# Mutations in a nanobody against a Lactobacillus DUF1659 protein

The surface this nanobody covers on its target, a DUF1659 domain-containing protein from Lactobacillus, combines a largely hydrophobic helix face, neighboring strands and lysine-bearing loops. All structures and effects on binding described here are computational estimates, and none has been tested experimentally.

Target sequence: MKTNLVEQSVKFGFSGAKYKDNLKERTFKNLKLDADAQKVAQVGRALSTLQKDDGLQSAMLIQHHELELDANE

Starting nanobody: QVQLQESGGGLVQAGGSLRLSCAASGTIYRILLMGWYRQAPGKEREFVATILDDGDIDYADSVKGRFTISRDNAKNTVYLQMNSLKPEDTAVYYCAVLDLLRVTGFSASPYWGQGTQVTVSS

Predicted starting complex, target first:
């Protein structure tokens, strides 16, 4: 059975005293399907560095795969 | 490649106002963050304001209530309205853009403008 990646998003967790419970989660949908996970993490670090008093605590790559159903099943 | 074009700097008397603009053009997929930073002679570059693609805004404490950041997504342009200017606001102002497309390139680094001078006389 063949699968196709059809959607990819990332959820970053940002740490900082300015956030409730010292954590802010941000989800960015519609990543390019060929996005490199290491570069996605680097984007999260850059985003944190560009904000005041912020740190990157976590990153989660979320992928949706469509199953290709066989016509003879 | 993203190109940034800054404008709106200049000389102004204390108490006056300026509006900075930074237009992003080129190969843009999704701008996650647009921001303004400033650097005075002999000092490190400092954070001024950011606006994220979800509309979340943050300001340096020294500019809160005087500066307003806004974004025109149709034009990929960020603005900084600077009111009640003080001599301490004198600096080169840089815009920065973080675009999600860069996650597939050589570097996931923000793009930076060349800077625009703001001079506030007493």
């Amino acid at each position: 059975m063949k699968t196709n990646l059809v959607e990819q998003s990332v959820k970053f967790g940002f740490s900082g005293a300015k956030y409730k419970d010292n954590l802010k989660e941000r989800t960015f949908k519609n990543l390019k399907l060929d996005a490199d996970a290491q570069k996605v993490a680097q984007v999260g670090r850059a985003l944190s560095t560009l904000q005041k008093d912020d740190g990157l605590q976590s990153a989660m790559l979320i992928q949706h795969h469509e199953l290709e159903l066989d016509a003879n099943e | 490649q993203v190109q940034l074009q800054e404008s709106g700097g200049g000389l102004v008397q204390a108490g006056g106002s300026l509006r900075l603009s930074c237009a992003a053009s080129g190969t843009i997929y999704r701008i996650l963050l647009m921001g303004w930073y400033r650097q005075a002679p002999g000092k490190e570059r400092e954070f001024v304001a950011t606006i994220l693609d979800d509309g979340d805004i943050d300001y340096a404490d020294s500019v809160k209530g005087r500066f307003t950041i806004s974004r025109d997504n149709a034009k990929n342009t960020v603005y900084l309205q600077m009111n009640s200017l003080k001599p301490e606001d004198t600096a080169v102002y840089y815009c920065a853009v973080l675009d999600l497309l860069r996650v597939t390139g050589f570097s996931a680094s923000p793009y930076w403008g060349q800077g625009t001078q703001v001079t506030v006389s007493s």

Numbering is sequential along each chain rather than by an antibody scheme. Residues belong to the nanobody unless identified as the target's. Each candidate is built from, and compared with, the working design, meaning the best sequence so far.

## 1. L52T/S109E

Calculations indicate that L52T/S109E disfavors complex formation. In CDR2, L52 lies against target R26 and Q51, whereas the smaller threonine reaches only the arginine. D58 and Y59 also lose their bonds to target K52. Position 109 in CDR3 has no stable contact in either form, although its share of the effect cannot be separated.

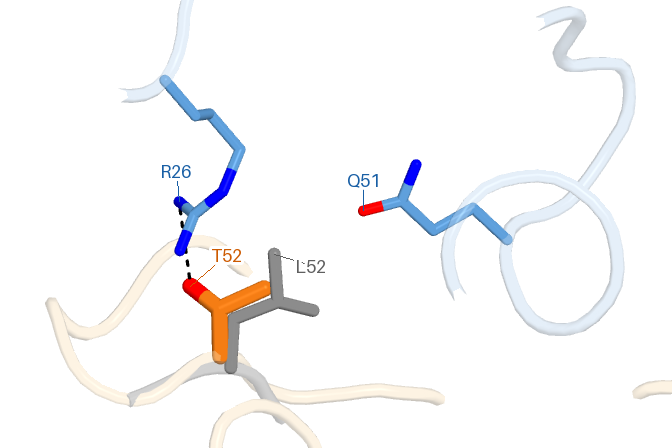
L52T beside target R26 and Q51, with the old side chain gray, the new one orange and target residues blue. Dashes in these pictures mark polar contacts in a single prediction; some don't hold up in repeat predictions, and the text doesn't count them.

## 2. R30K/Y59D

With R30K/Y59D in the sequence, predicted affinity is higher, and this becomes the working design. In CDR1, lysine gives up the arginine's hydrogen bond to the target K29 backbone, while CDR2 position 59 loses its backbone bond to target K52. Elsewhere, L33 meets target Q51 and V103 gains a backbone bond to target D36, so the benefit may be indirect.

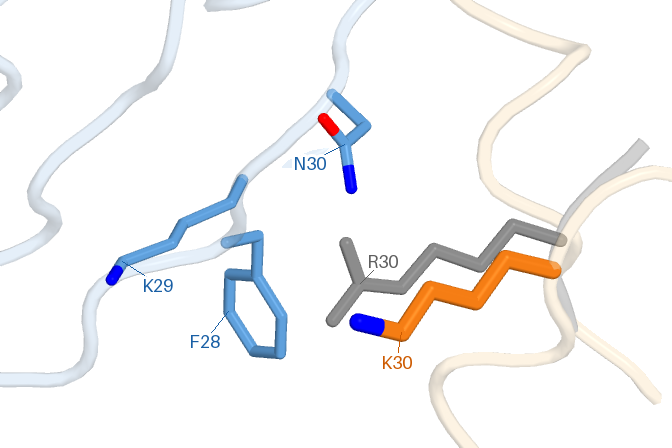
R30K with target F28, K29 and N30.

## 3. S107V

The S107V variant is predicted to perform worse than the working design. S107 in CDR3 grazes target K39, while valine makes no lasting contact. V103 also loses its hold on target A35, D36 and V40, suggesting that the branched side chain disturbs the loop's shape.

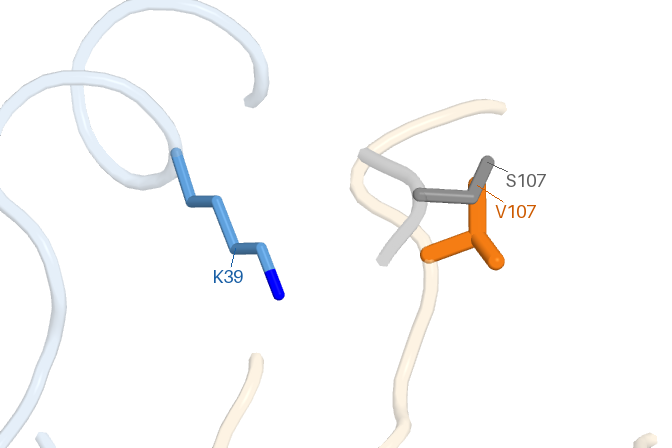
S107V with target K39.

## 4. T50D

Introducing T50D is expected to give much looser binding. T50 in CDR2 sits lightly against target L50 and Q51. Aspartate instead forms a salt bridge with target R26, the pose shifts, and L33 leaves target L47 and L50. The new charge pair appears to be poor compensation for hydrophobic contact with the helix.

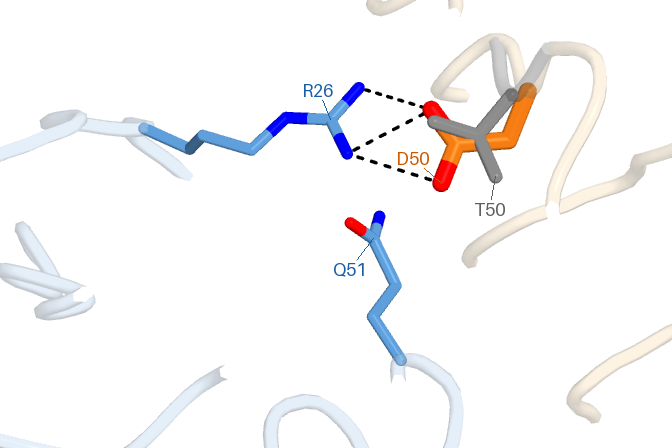
T50D with target R26 and Q51, the old binder superimposed on the new pose.

## 5. P110I

The P110I variant is modeled to associate more readily than the working design and replaces it. In CDR3, proline contacts target L50, whereas isoleucine spans target A46 and L50. The pose shifts, bringing L32 onto target L47 and L100 onto target F28 and V43. Broader hydrophobic coverage, or release of proline's backbone constraint, may account for the gain.

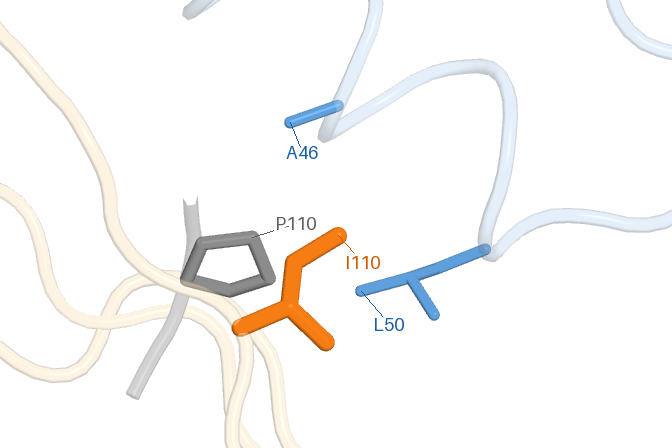
P110I with target A46 and L50.

## 6. L98F/R102K

By calculation, L98F/R102K disfavors the complex. Phenylalanine keeps the leucine's contacts with target A46, L47 and L50 and adds target V43, which L100 loses. R102 hydrogen-bonds to the target backbone at K29 and N30, but lysine retains only the former. Either crowding within CDR3 or the lost bond could be responsible.

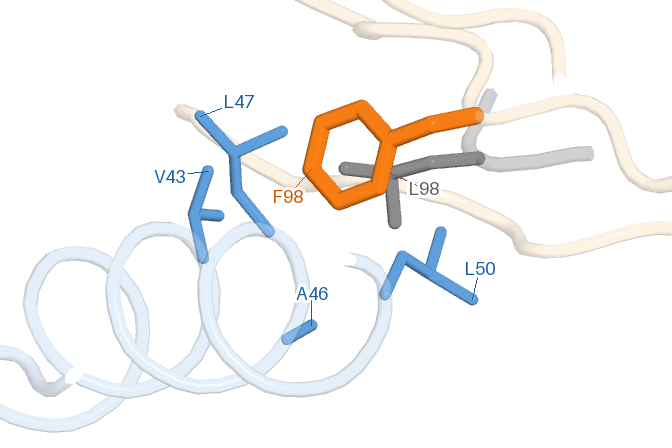
L98F with target V43, A46, L47 and L50.

## 7. L32V/L52D

Once L32V/L52D is present, computed affinity is lower. L32 in CDR1 rests on target F28 and L47, while the shorter valine only skims target R26 and L47. Aspartate at 52 keeps just the leucine's faint contact with target R26, and L33 and F47 lose target Q51. Thinner packing across this region is a plausible cause.

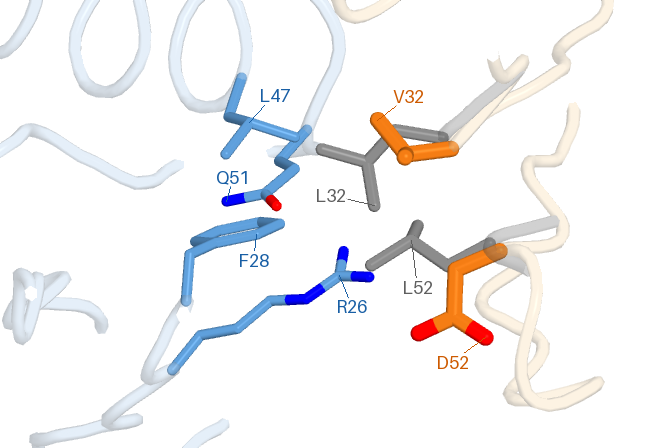
L32V/L52D with target R26, F28, L47 and Q51.

## 8. K30H/R102Y

The K30H/R102Y variant is predicted to outperform the working design and is carried forward. Neither residue at 30 engages the target consistently. At 102, tyrosine trades the arginine's hydrogen bonds for light contact along target F28 to K32, while D58 and D59 gain bonds to target K52. These contacts do not reveal which mutation matters.

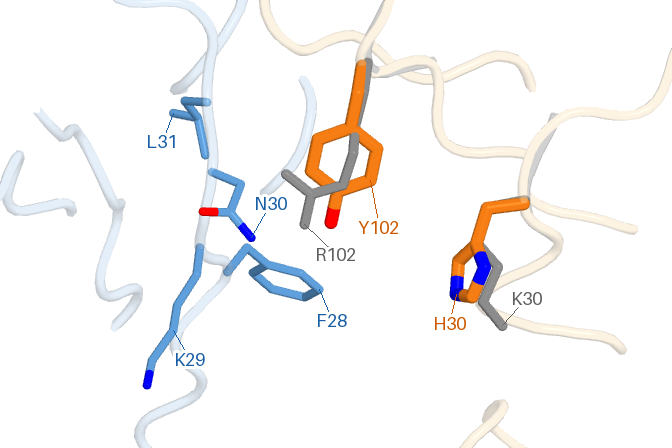
K30H/R102Y with target F28, K29, N30 and L31.

## 9. L98P/G105Y

Adding L98P/G105Y is expected to loosen binding greatly. L98 covers target A46, L47 and L50, and G105 bonds backbone to backbone with target K32. The mutant cannot be placed reliably on the target, so its contacts are unknown. Introducing proline and removing glycine both restrict the backbone, and either could distort CDR3.

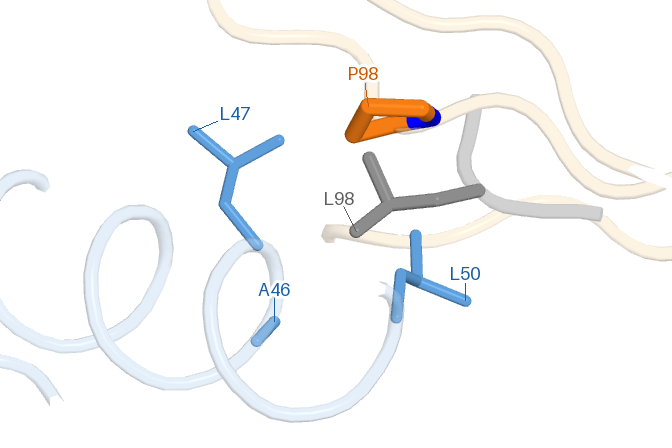
L98P with target A46, L47 and L50.

## 10. L100I

The L100I variant is modeled to associate about as readily as the working design, which is retained. Leucine lies against target F28, whereas isoleucine only brushes target V43. The salt bridge from D58 to target K52 also disappears, suggesting that neither lost contact is essential.

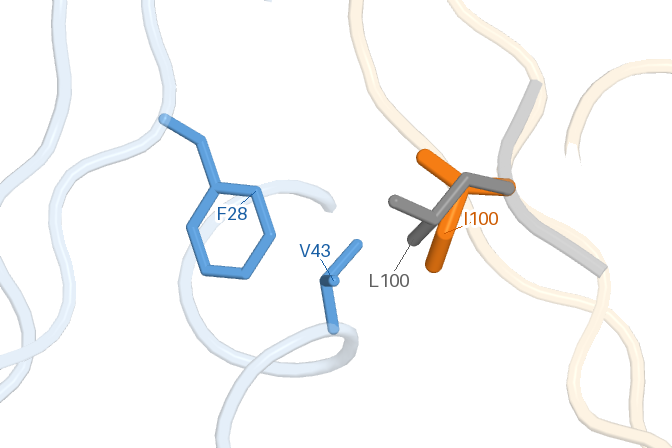
L100I with target F28 and V43.

## 11. D59W/I110V

Calculations indicate that D59W/I110V is roughly neutral toward complex formation, and it is not adopted. Tryptophan stays near target K52 without the backbone bond, and valine keeps target L50 but no longer reaches target A46. Unless the mutations offset each other, a smaller aliphatic residue seems adequate at 110.

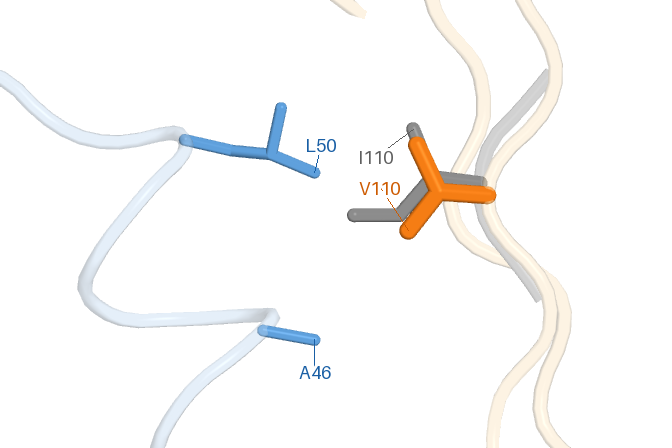
I110V with target A46 and L50.

## 12. L98I/L100M

With L98I/L100M in place, predicted affinity is much lower. Position 98 still meets target A46, L47 and L50, and position 100 still meets target F28, so the direct contacts do not explain the drop. Altered side-chain shape may affect how the binder sits, since D58 and D59 lose bonds to target K52 and G105 to target K32.

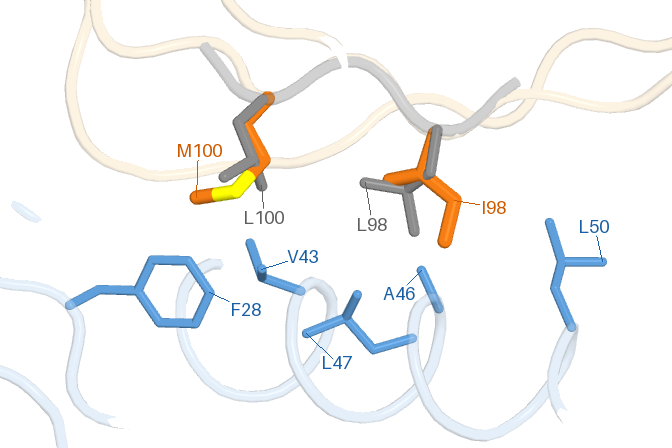
L98I/L100M with target F28, V43, A46, L47 and L50.

## 13. L33I/A96G

The L33I/A96G variant is computed to perform worse than the working design. In CDR1, isoleucine preserves the leucine's contacts with target L47 and L50 but loses target Q51. Glycine removes the alanine's marginal contact with target L50, and G105 loses its bond to target K32. Reduced packing or a more flexible CDR3 base could contribute.

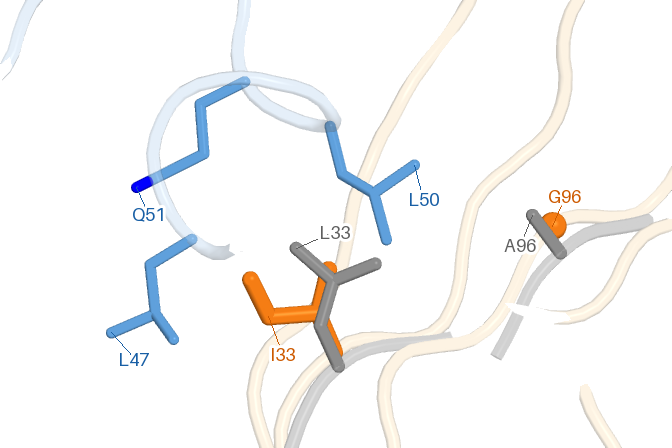
L33I/A96G with target L47, L50 and Q51.

## 14. D56N/D58N

If D56N/D58N is introduced, looser binding is expected. Asparagine keeps the size of aspartate without its charge, so the salt bridges from D56 to target R26 and from D58 to target K18 and K52 vanish. Framework D61 also loses target K52. Although D53 picks up target R26, this basic patch appears to prefer a more acidic CDR2.

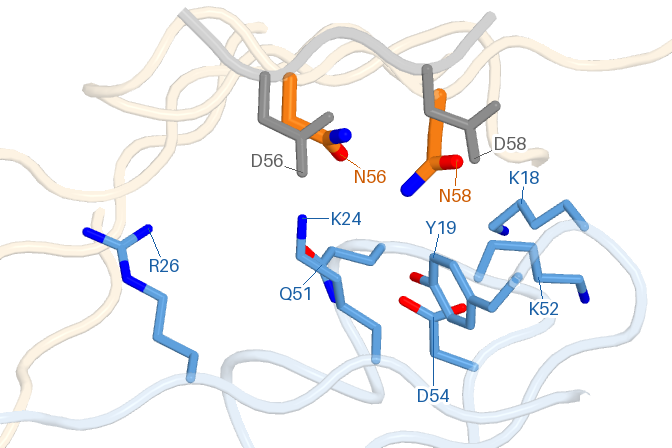
D56N/D58N with nearby target residues, including K18, K24, R26 and K52.

## 15. L100E

The L100E variant is modeled to associate far less readily than the working design. Glutamate loses the leucine's contact with target F28 and finds no stable partner, while L33, D58 and D59 lose interactions too. Because isoleucine is tolerated here, the likely problem is a charge beside a hydrophobic surface.

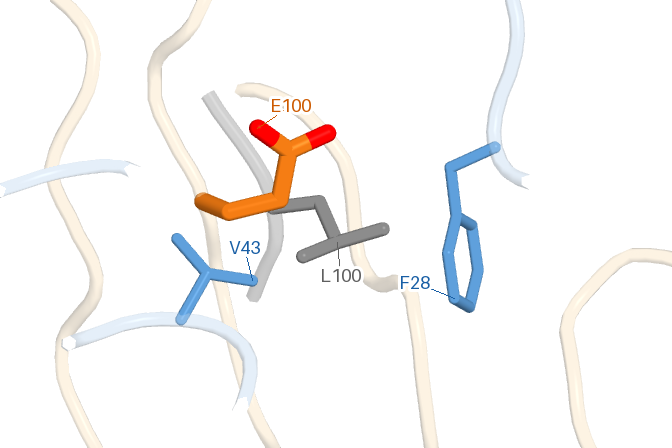
L100E with target F28 and V43.

## 16. L100M/F106Y

By calculation, L100M/F106Y strongly disfavors the complex. F106 in CDR3 nestles among target V10, F12, F28, L31, V40 and V43. In the shifted pose, tyrosine lies against target Q42 instead, and position 100 moves from target F28 to V43. The pocket may reject a hydroxyl group, but L100M also appears in candidate 12 and could share responsibility.

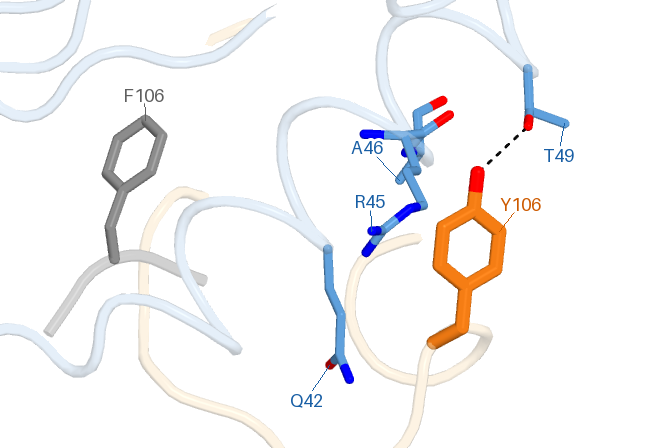
F106Y with target Q42, R45, A46 and T49, the old binder superimposed on the new pose.

## 17. D59E

Once D59E is in the sequence, predicted affinity is essentially unchanged, and the working design stands. Glutamate loses the backbone bond to target K52 and only grazes it, while framework K64 is no longer close to that like charge. The effects may cancel, or both may be minor.

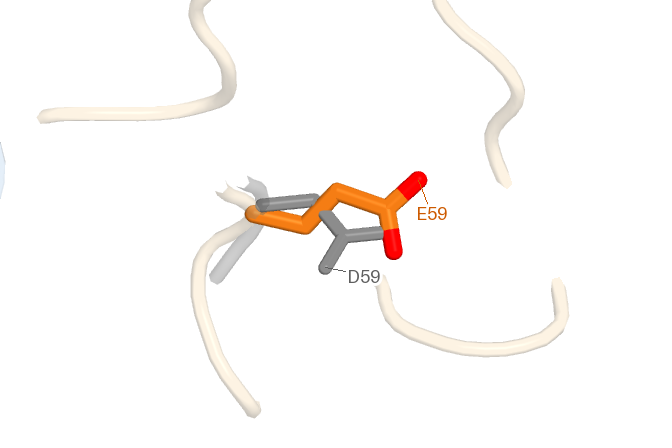
D59E, with no target residue near enough to be drawn.

## 18. L32D/A108S

The L32D/A108S variant is predicted to perform on par with the working design and is not carried forward. Aspartate exchanges the leucine's contacts with target F28 and L47 for a salt bridge to target R26, and D56 switches to target K24. Serine, like alanine, contacts target V43. The new charge pair may offset the lost packing.

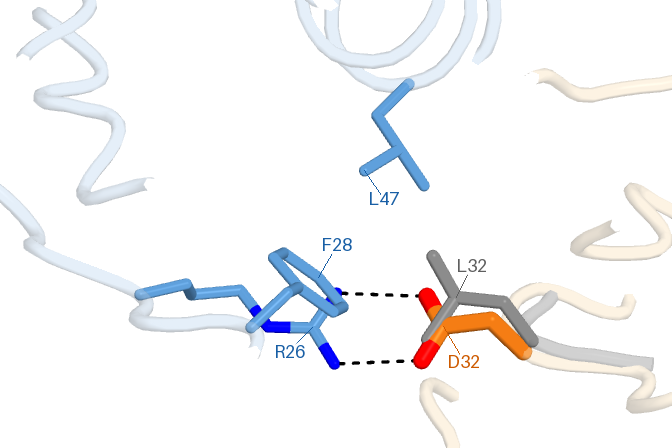
L32D with target R26, F28 and L47.

## The final design and what the target favors

The best design is candidate 8, which differs from the start by R30H/Y59D/R102Y/P110I. It is predicted to bind far better than the starting nanobody, and its interface is modeled with confidence.

Final sequence: QVQLQESGGGLVQAGGSLRLSCAASGTIYHILLMGWYRQAPGKEREFVATILDDGDIDDADSVKGRFTISRDNAKNTVYLQMNSLKPEDTAVYYCAVLDLLYVTGFSASIYWGQGTQVTVSS

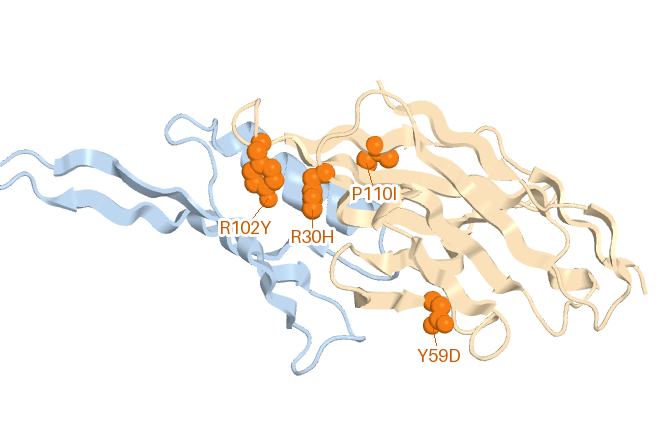
The final complex, with the target pale blue, the binder pale orange and side chains that differ from the start as orange spheres.

The predictions favor a hydrophobic center. L33, L98 and an aliphatic residue at 110 cover the target helix around A46, L47 and L50, supported by framework Y37 and W112. F106 fills the pocket between helix and strands, and position 100 suits leucine or isoleucine. At the edge, acidic D56, D58 and D61 complement target K18, R26 and K52, while position 59 tolerates varied side chains.

The predictions argue against an acidic residue at 50 or 100, valine at 107, and neutralizing D56 and D58 together. They also favor keeping L33, L52, L98, G105 and F106, although that evidence comes only from paired mutations. Overall, they favor charge pairing at the rim as long as the hydrophobic center stays seated.